The target was a C1q domain-containing protein from Percomorphaceae.

Target sequence: MEQYFNFSYEGMHHVLTESKMALNNFRESRSAFSVAINSNARMLCFGPFGDDKRIPFKHVFINLGDSYSTDTSIFTAPRSGVYSLAVTIYSVIDSPINPFAACANLMVNGHAVAVLPEHTSNDHEDSSTVVVAVGLKAGDQVVVLLPAGCVICDNLSHFNTFTGFLLHTTDS

Starting nanobody, numbered sequentially along the chain: EVQLVESGGGLVQAGESLRLSCAASGSSYEIIMMGWYRQPPGKQREGVAAIFSSGGTGYAESVKGRFAISKANAKNTVYLQMNSLRPEDTAVYYCKVFLDDGTYWGQGTQVTVSS

Structure prediction before any mutation:
């Protein structure tokens, strides 16, 4: 009688312990970041350059889980899963010579997964947004590149943003 | 107040060269872009060349290979080297500066290319 009671108690304690660990793991696996270009009150532009450059998103709105690095401007996926990634770019260049316009590439491990192309219009104010859901593996690196010849501009209005969050984990 | 002073215009023969200068004074702002426009007689103002703070440059098709834009940051000055000039290049040339608070124009310098 006492032996069966202790076995049942140990079995229930084990299940409760595993359930608590699983719940804590789920809570700790949340990942979200939202960042902008770190700028002053004055409008400043990044680019154009002769080669591709990583866009320096150094102003942090949120960085839950600390997986976005302001030093490198790289997001590193902390868990395998489905992520929502969004990029908005903006430029206000009144140039006598077109083709300087806002463009960007959303990159995963050095490969483009989304492109924000130049507009063909002669409007000197350009804005573009992409939102994609992508599968990432733990350790995958996500950056936003400014292609050669592109330009983006910002001030304290934070027109240029990079946002991502984990929707659903796929690891076991 | 930002002030732009163009110089280097004049009368030249076809095939000769001129160098335009534009000096910016009174600016405490970051200069995003400096460039040149021109207005031919009886025509609308058109873009010629631009240079950005990054060093990136651009040219109108009609001047590619003949004109070169450059800058001297220590002097807050942009230059337009105009080679192999043609009568069609006759215009008033305007310097333009794009800053964080807006656009500023010079008063213009006349370039006349005789055949």

All structures and outcomes were computed predictions, and nothing was measured in a laboratory.

## Step 1: F98W and D100T

In the binder's CDR3, Phe98 rested against target Val92 and Ile93, and Asp100 against target Arg42 and Met43. The predicted verdict on F98W with D100T was a loss, so the starting design remained the parent sequence. The variant could not be placed reliably, leaving the cause unclear.

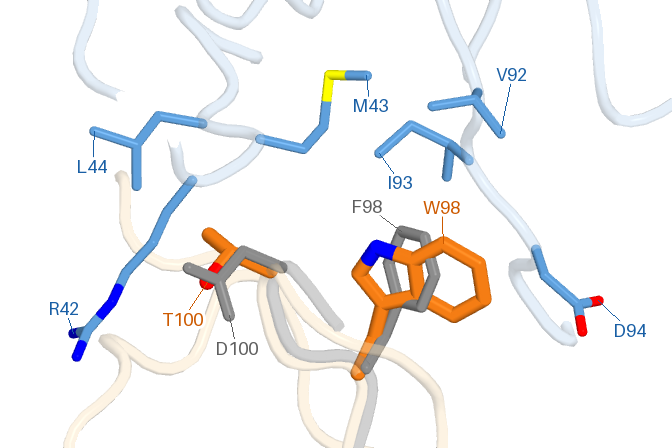
F98W and D100T overlaid on the parent pose near target Met43 and Val92, with old side chains gray, new ones orange and target residues blue. Throughout, dashed lines are the polar contacts of just the one model drawn; the description keeps to bonds found in a majority of the models.

## Step 2: E30N and S53N

Binder Glu30 in CDR1 lay against target Leu44, while Ser53 in CDR2 had no stable partner. Compared with the parent sequence, the variant was predicted to bind tighter, and both mutations were kept.

Asn30 contacted target Arg42 and hydrogen-bonded to the Met43 backbone. Asn53 bonded to the target backbone at Met43 and Cys45 and lay against Leu44. The binder shifted: its Phe52 gained target Val151, its Ile32 left Cys45, and its Met33 and Tyr37 left Pro96. Short amides, which both donate and accept hydrogen bonds, probably suited this accessible backbone.

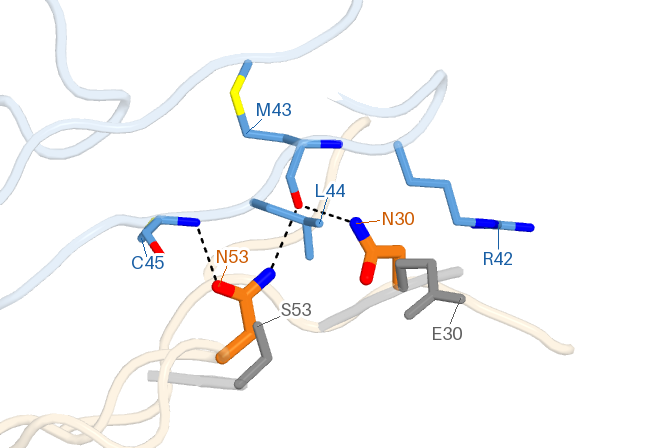
E30N and S53N beside target Arg42 to Cys45, with the old binder overlaid on the new pose.

## Step 3: S54G and T57I

In CDR2, Ser54 touched target Cys45 and bonded to the Gly47 backbone, while Thr57 grazed target Pro48 and Phe100. The mutations improved modelled target engagement, and both were carried forward.

Gly54 only brushed target Leu44 and Cys45, but Ile57 formed a backbone-to-backbone hydrogen bond with target Pro48. Glycine's flexibility and isoleucine's preference for an extended chain may together have aligned the loop.

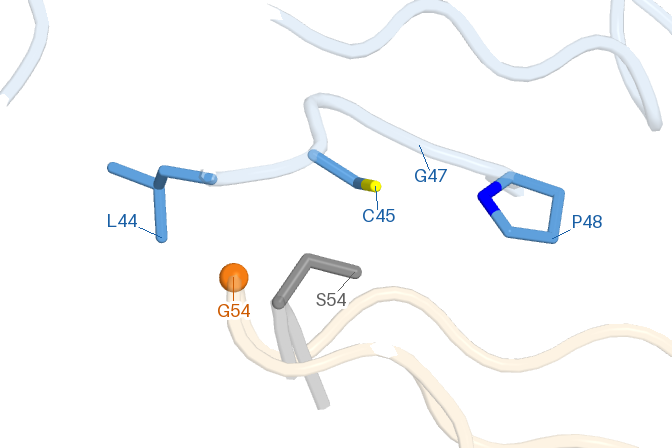
S54G near target Leu44, Cys45 and Gly47.

## Step 4: N53S and G54N

Binder Asn53 bonded to the target backbone at Met43 and Cys45, beside the lightly contacting Gly54. Calculations indicated that mutating both strongly disfavored complex formation, and the parent sequence stood.

Asn54 bonded to the target backbone at Cys45 and Gly47, but Ser53 had no lasting contact. Binder Ile57 lost its bond to Pro48, and binder Tyr37 its packing against Ile97. The new bonds apparently could not replace the old network.

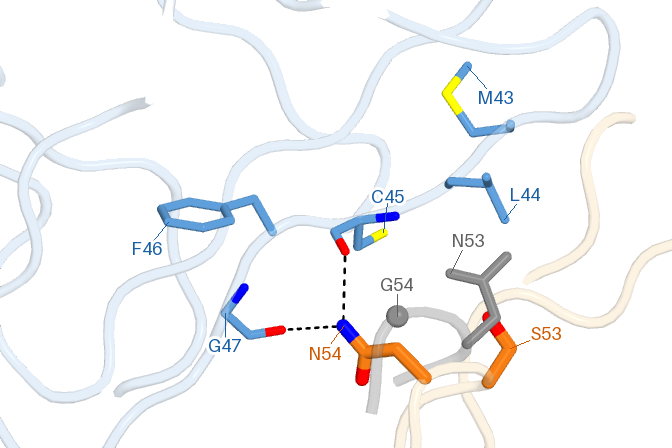
N53S and G54N beside target Met43 to Gly47.

## Step 5: G56K and D100E

Binder Gly56 skimmed target Gly47 and Pro48, and binder Asp100 just reached Met43. The computed verdict was a large loss, and the pair was discarded. No dependable pose emerged. Lysine might have crowded the CDR2 turn, but its effect was not isolated.

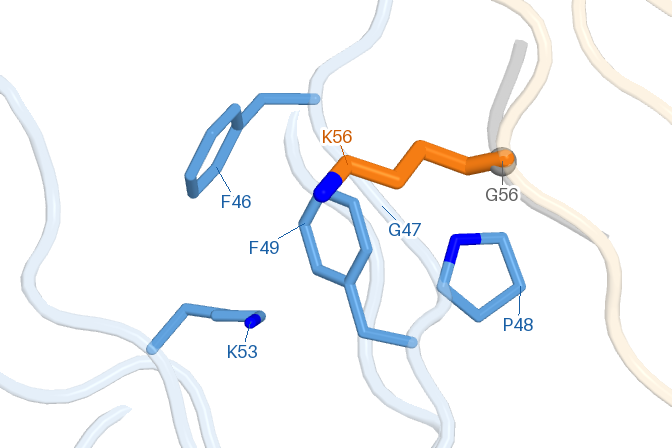
G56K overlaid on the parent pose near target Gly47, Pro48 and Lys53.

## Step 6: M33Y and D100E

Met33 in CDR1 lacked a steady contact, and Asp100 in CDR3 still grazed target Met43. This variant was expected to bind tighter than the parent sequence, and replaced it.

Tyr33 lightly touched target Asp94, while Glu100 packed against target Met43 and bonded to its backbone. Glutamate's extra methylene plausibly supplied the reach, although either mutation could have contributed. D100E was evidently tolerable here, casting suspicion on G56K in the previous step.

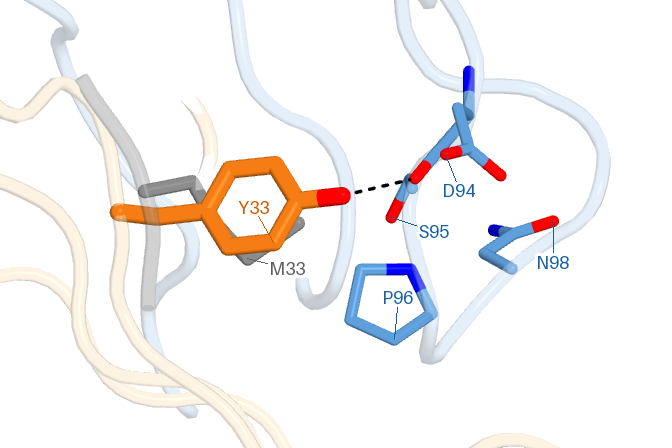
M33Y near target Asp94, Ser95 and Pro96.

## Step 7: G58E and Y59Q

In CDR2, Gly58 brushed target Pro48, and Tyr59 had no consistent partner. The mutations reduced predicted engagement and were dropped.

Glu58 hydrogen-bonded to target Ser95 and lay against Ile97 and Phe100, while Gln59 grazed target Ile97. Placing a charge beside nonpolar groups, or losing the tyrosine, may have outweighed the added contacts.

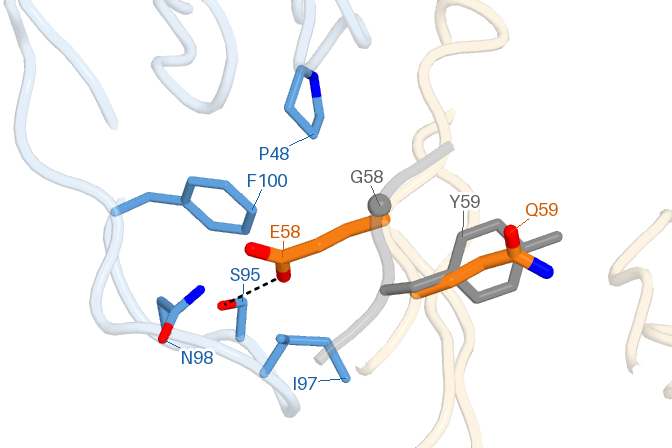
G58E and Y59Q near target Ser95, Ile97 and Phe100.

## Step 8: F52P and G54D

Binder Phe52 nestled against target Cys45, Pro48 and Val151, while Gly54 skimmed target Leu44 and Cys45. In the calculations, the pair strongly disfavored association and was rejected. No reliable pose was found. Proline removed an aromatic ring, and both mutations restricted the backbone, possibly distorting CDR2.

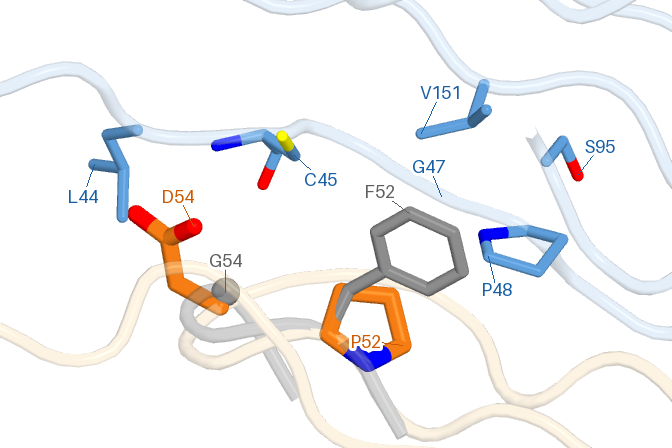
F52P and G54D overlaid on the parent pose near target Cys45, Pro48 and Val151.

## Step 9: Y33K and K96Y

Lys96 in CDR3 formed a salt bridge with target Asp94, which binder Tyr33 only brushed. The predicted verdict was a loss, and neither mutation was kept.

Lys33 took over the salt bridge, Tyr96 scarcely reached Asp94, and binder Ile32 lost target Val92. The location of the positive charge therefore seemed to matter.

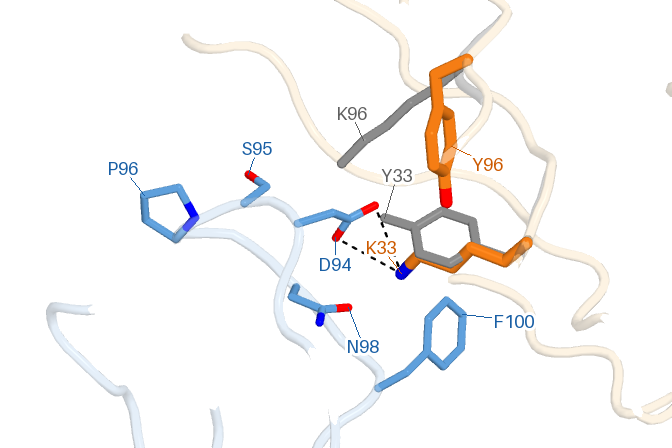
Y33K and K96Y around target Asp94.

## Step 10: F52H and Y59Q

Binder Phe52 covered target Cys45, Pro48 and Val151, whereas binder Tyr59 made no steady contact. Against the parent sequence, the variant was predicted to bind far more weakly, and was set aside. Its pose was uncertain, but the more polar histidine may have matched this nonpolar patch poorly.

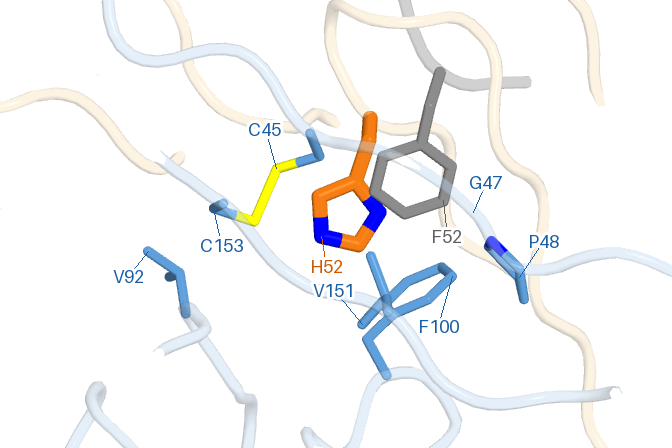
F52H near target Cys45, Pro48 and Val151.

## Step 11: G54N and Y59A

Binder Gly54 grazed target Leu44 and Cys45, and binder Tyr59 had no regular partner. Modelled engagement fell sharply with these mutations, leaving the parent sequence unchanged.

Asn54 again bonded to the target backbone at Cys45 and Gly47, Ala59 brushed target Pro99, and Tyr33 gained target Val92. However, binder Asn53 and Ile57 lost their respective bonds to Cys45 and Pro48. The resemblance to step 4 suggested that Asn54 competed with its neighbors' bonding.

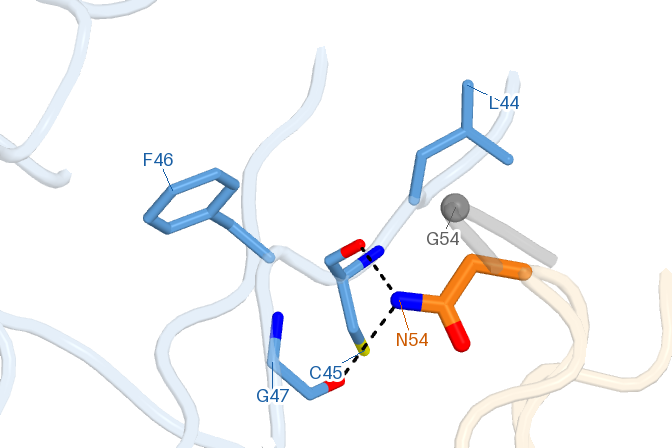
G54N beside target Cys45 and Gly47.

## Step 12: Y33R and Y59T

Binder Tyr33 just reached target Asp94, while binder Tyr59 held no stable contact. Calculations showed complex formation to be heavily disfavored, and the pair was dropped.

Arg33 made glancing contacts with target Val92 to Asp94 and Phe100, and Thr59 with target Phe100. These did not explain so large a decline.

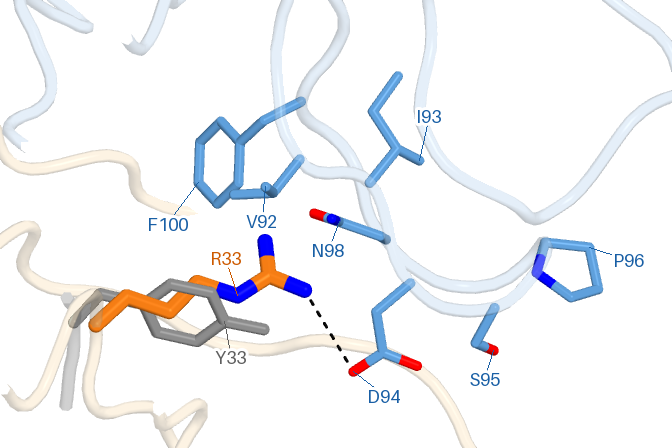
Y33R near target Val92, Asp94 and Phe100.

## Step 13: Y33Q and G54R

Both binder residues touched the target lightly, Tyr33 at Asp94 and Gly54 at Leu44 and Cys45. The computed verdict was a large loss, and the parent sequence stayed. The variant lacked a trustworthy pose, though arginine may have been too bulky for the turn.

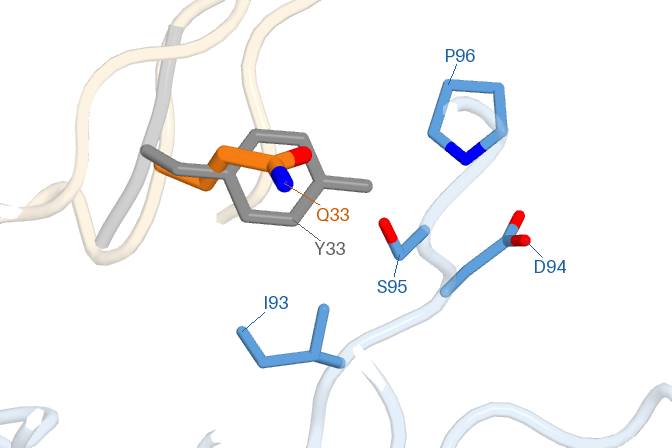
Y33Q near target Ile93 to Pro96.

## Step 14: G58S and T103I

Gly58 in CDR2 skimmed target Pro48, and Thr103 in CDR3 skimmed target Asp94. The variant was expected to bind more weakly than the parent sequence and was not retained.

Ser58 met target Phe100, and Ile103 met target His124. Since step 7 also added contacts without benefit, glycine's flexibility at binder position 58 may have mattered more.

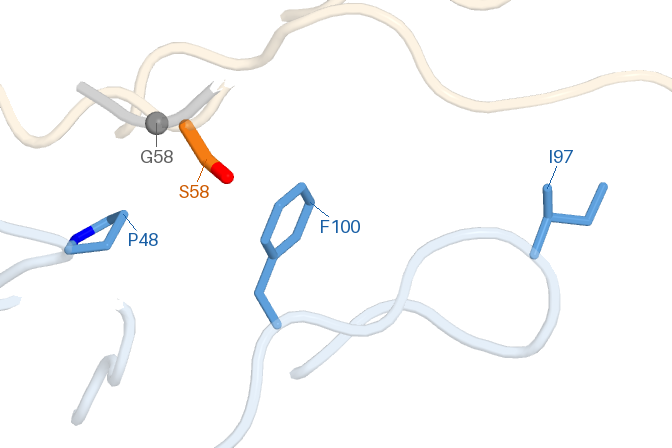
G58S near target Pro48, Ile97 and Phe100.

## Step 15: Y33N and Y59W

Of these two binder tyrosines, only Tyr33 reached the target, faintly, at Asp94. Replacing both greatly reduced predicted engagement, and the variant was discarded.

Asn33 grazed target Cys45, Trp59 grazed target Pro99 and Phe100, and binder Ile32 lost Val92. As in step 9, CDR1 may have been seated less well.

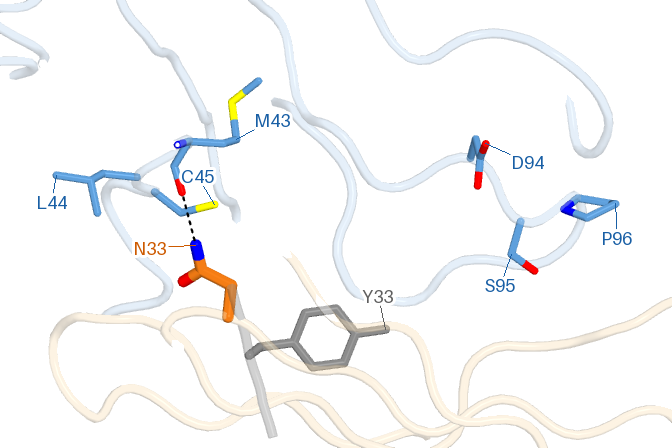
Y33N near target Cys45 and Asp94.

## Step 16: Y33F and G56D

Binder Tyr33 bordered target Asp94, and binder Gly56 bordered Gly47 and Pro48. By calculation, the mutations strongly disfavored the complex, and neither was adopted. Without a reliable pose, the result could reflect the missing hydroxyl, a constrained CDR2 turn, or both.

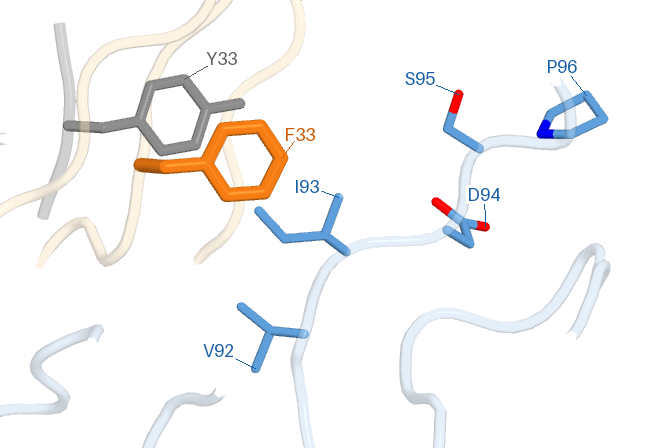
Y33F near target Val92 to Pro96.

## Step 17: Y33K and F52I

Binder Tyr33 brushed target Asp94, while Phe52 lay across target Cys45, Pro48 and Val151. The predicted verdict was a large loss, and the parent sequence was retained. The variant could not be positioned confidently. Branched isoleucine may have replaced a flat ring poorly, although Y33K could also have contributed.

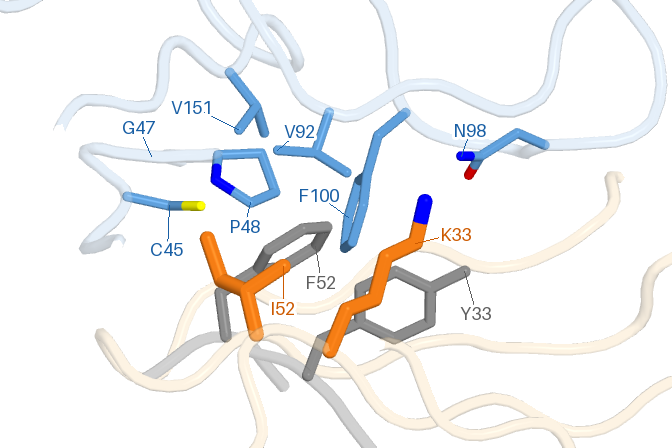
Y33K and F52I near target Cys45, Pro48 and Val151.

## What the predictions favored

The best design carried E30N, M33Y, S53N, S54G, T57I and D100E. It ranked far above the start and had a confidently predicted interface.

Final sequence: EVQLVESGGGLVQAGESLRLSCAASGSSYNIIYMGWYRQPPGKQREGVAAIFNGGGIGYAESVKGRFAISKANAKNTVYLQMNSLRPEDTAVYYCKVFLEDGTYWGQGTQVTVSS

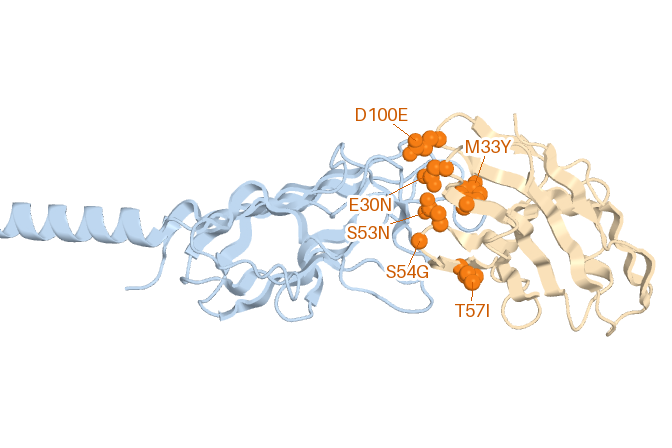
The final complex, with the target pale blue, the binder pale orange and mutated side chains as orange spheres.

The predictions favored a binder that hydrogen-bonded to the target's backbone: a short amide at binder position 53 for Met43 and Cys45, glutamate at 100 for Met43, and the main chain of Ile57 for Pro48. Nonpolar packing came from binder Phe52 against Cys45, Pro48 and Val151, Ile32 against Met43 and Val92, and Phe98 against Val92 and Asp94. Binder Asn30 rested on target Arg42, and binder Lys96 supplied the positive charge for Asp94.

Because mutations came in pairs, preferences at single positions remained inferences. The predictions favored keeping Tyr33, Tyr59 and the glycines at 54, 56 and 58 in the binder, despite their sparse contacts. They argued against replacing its Phe52 ring, relocating its salt bridge, or adding contacts at the expense of the CDR2 bonds to the target backbone.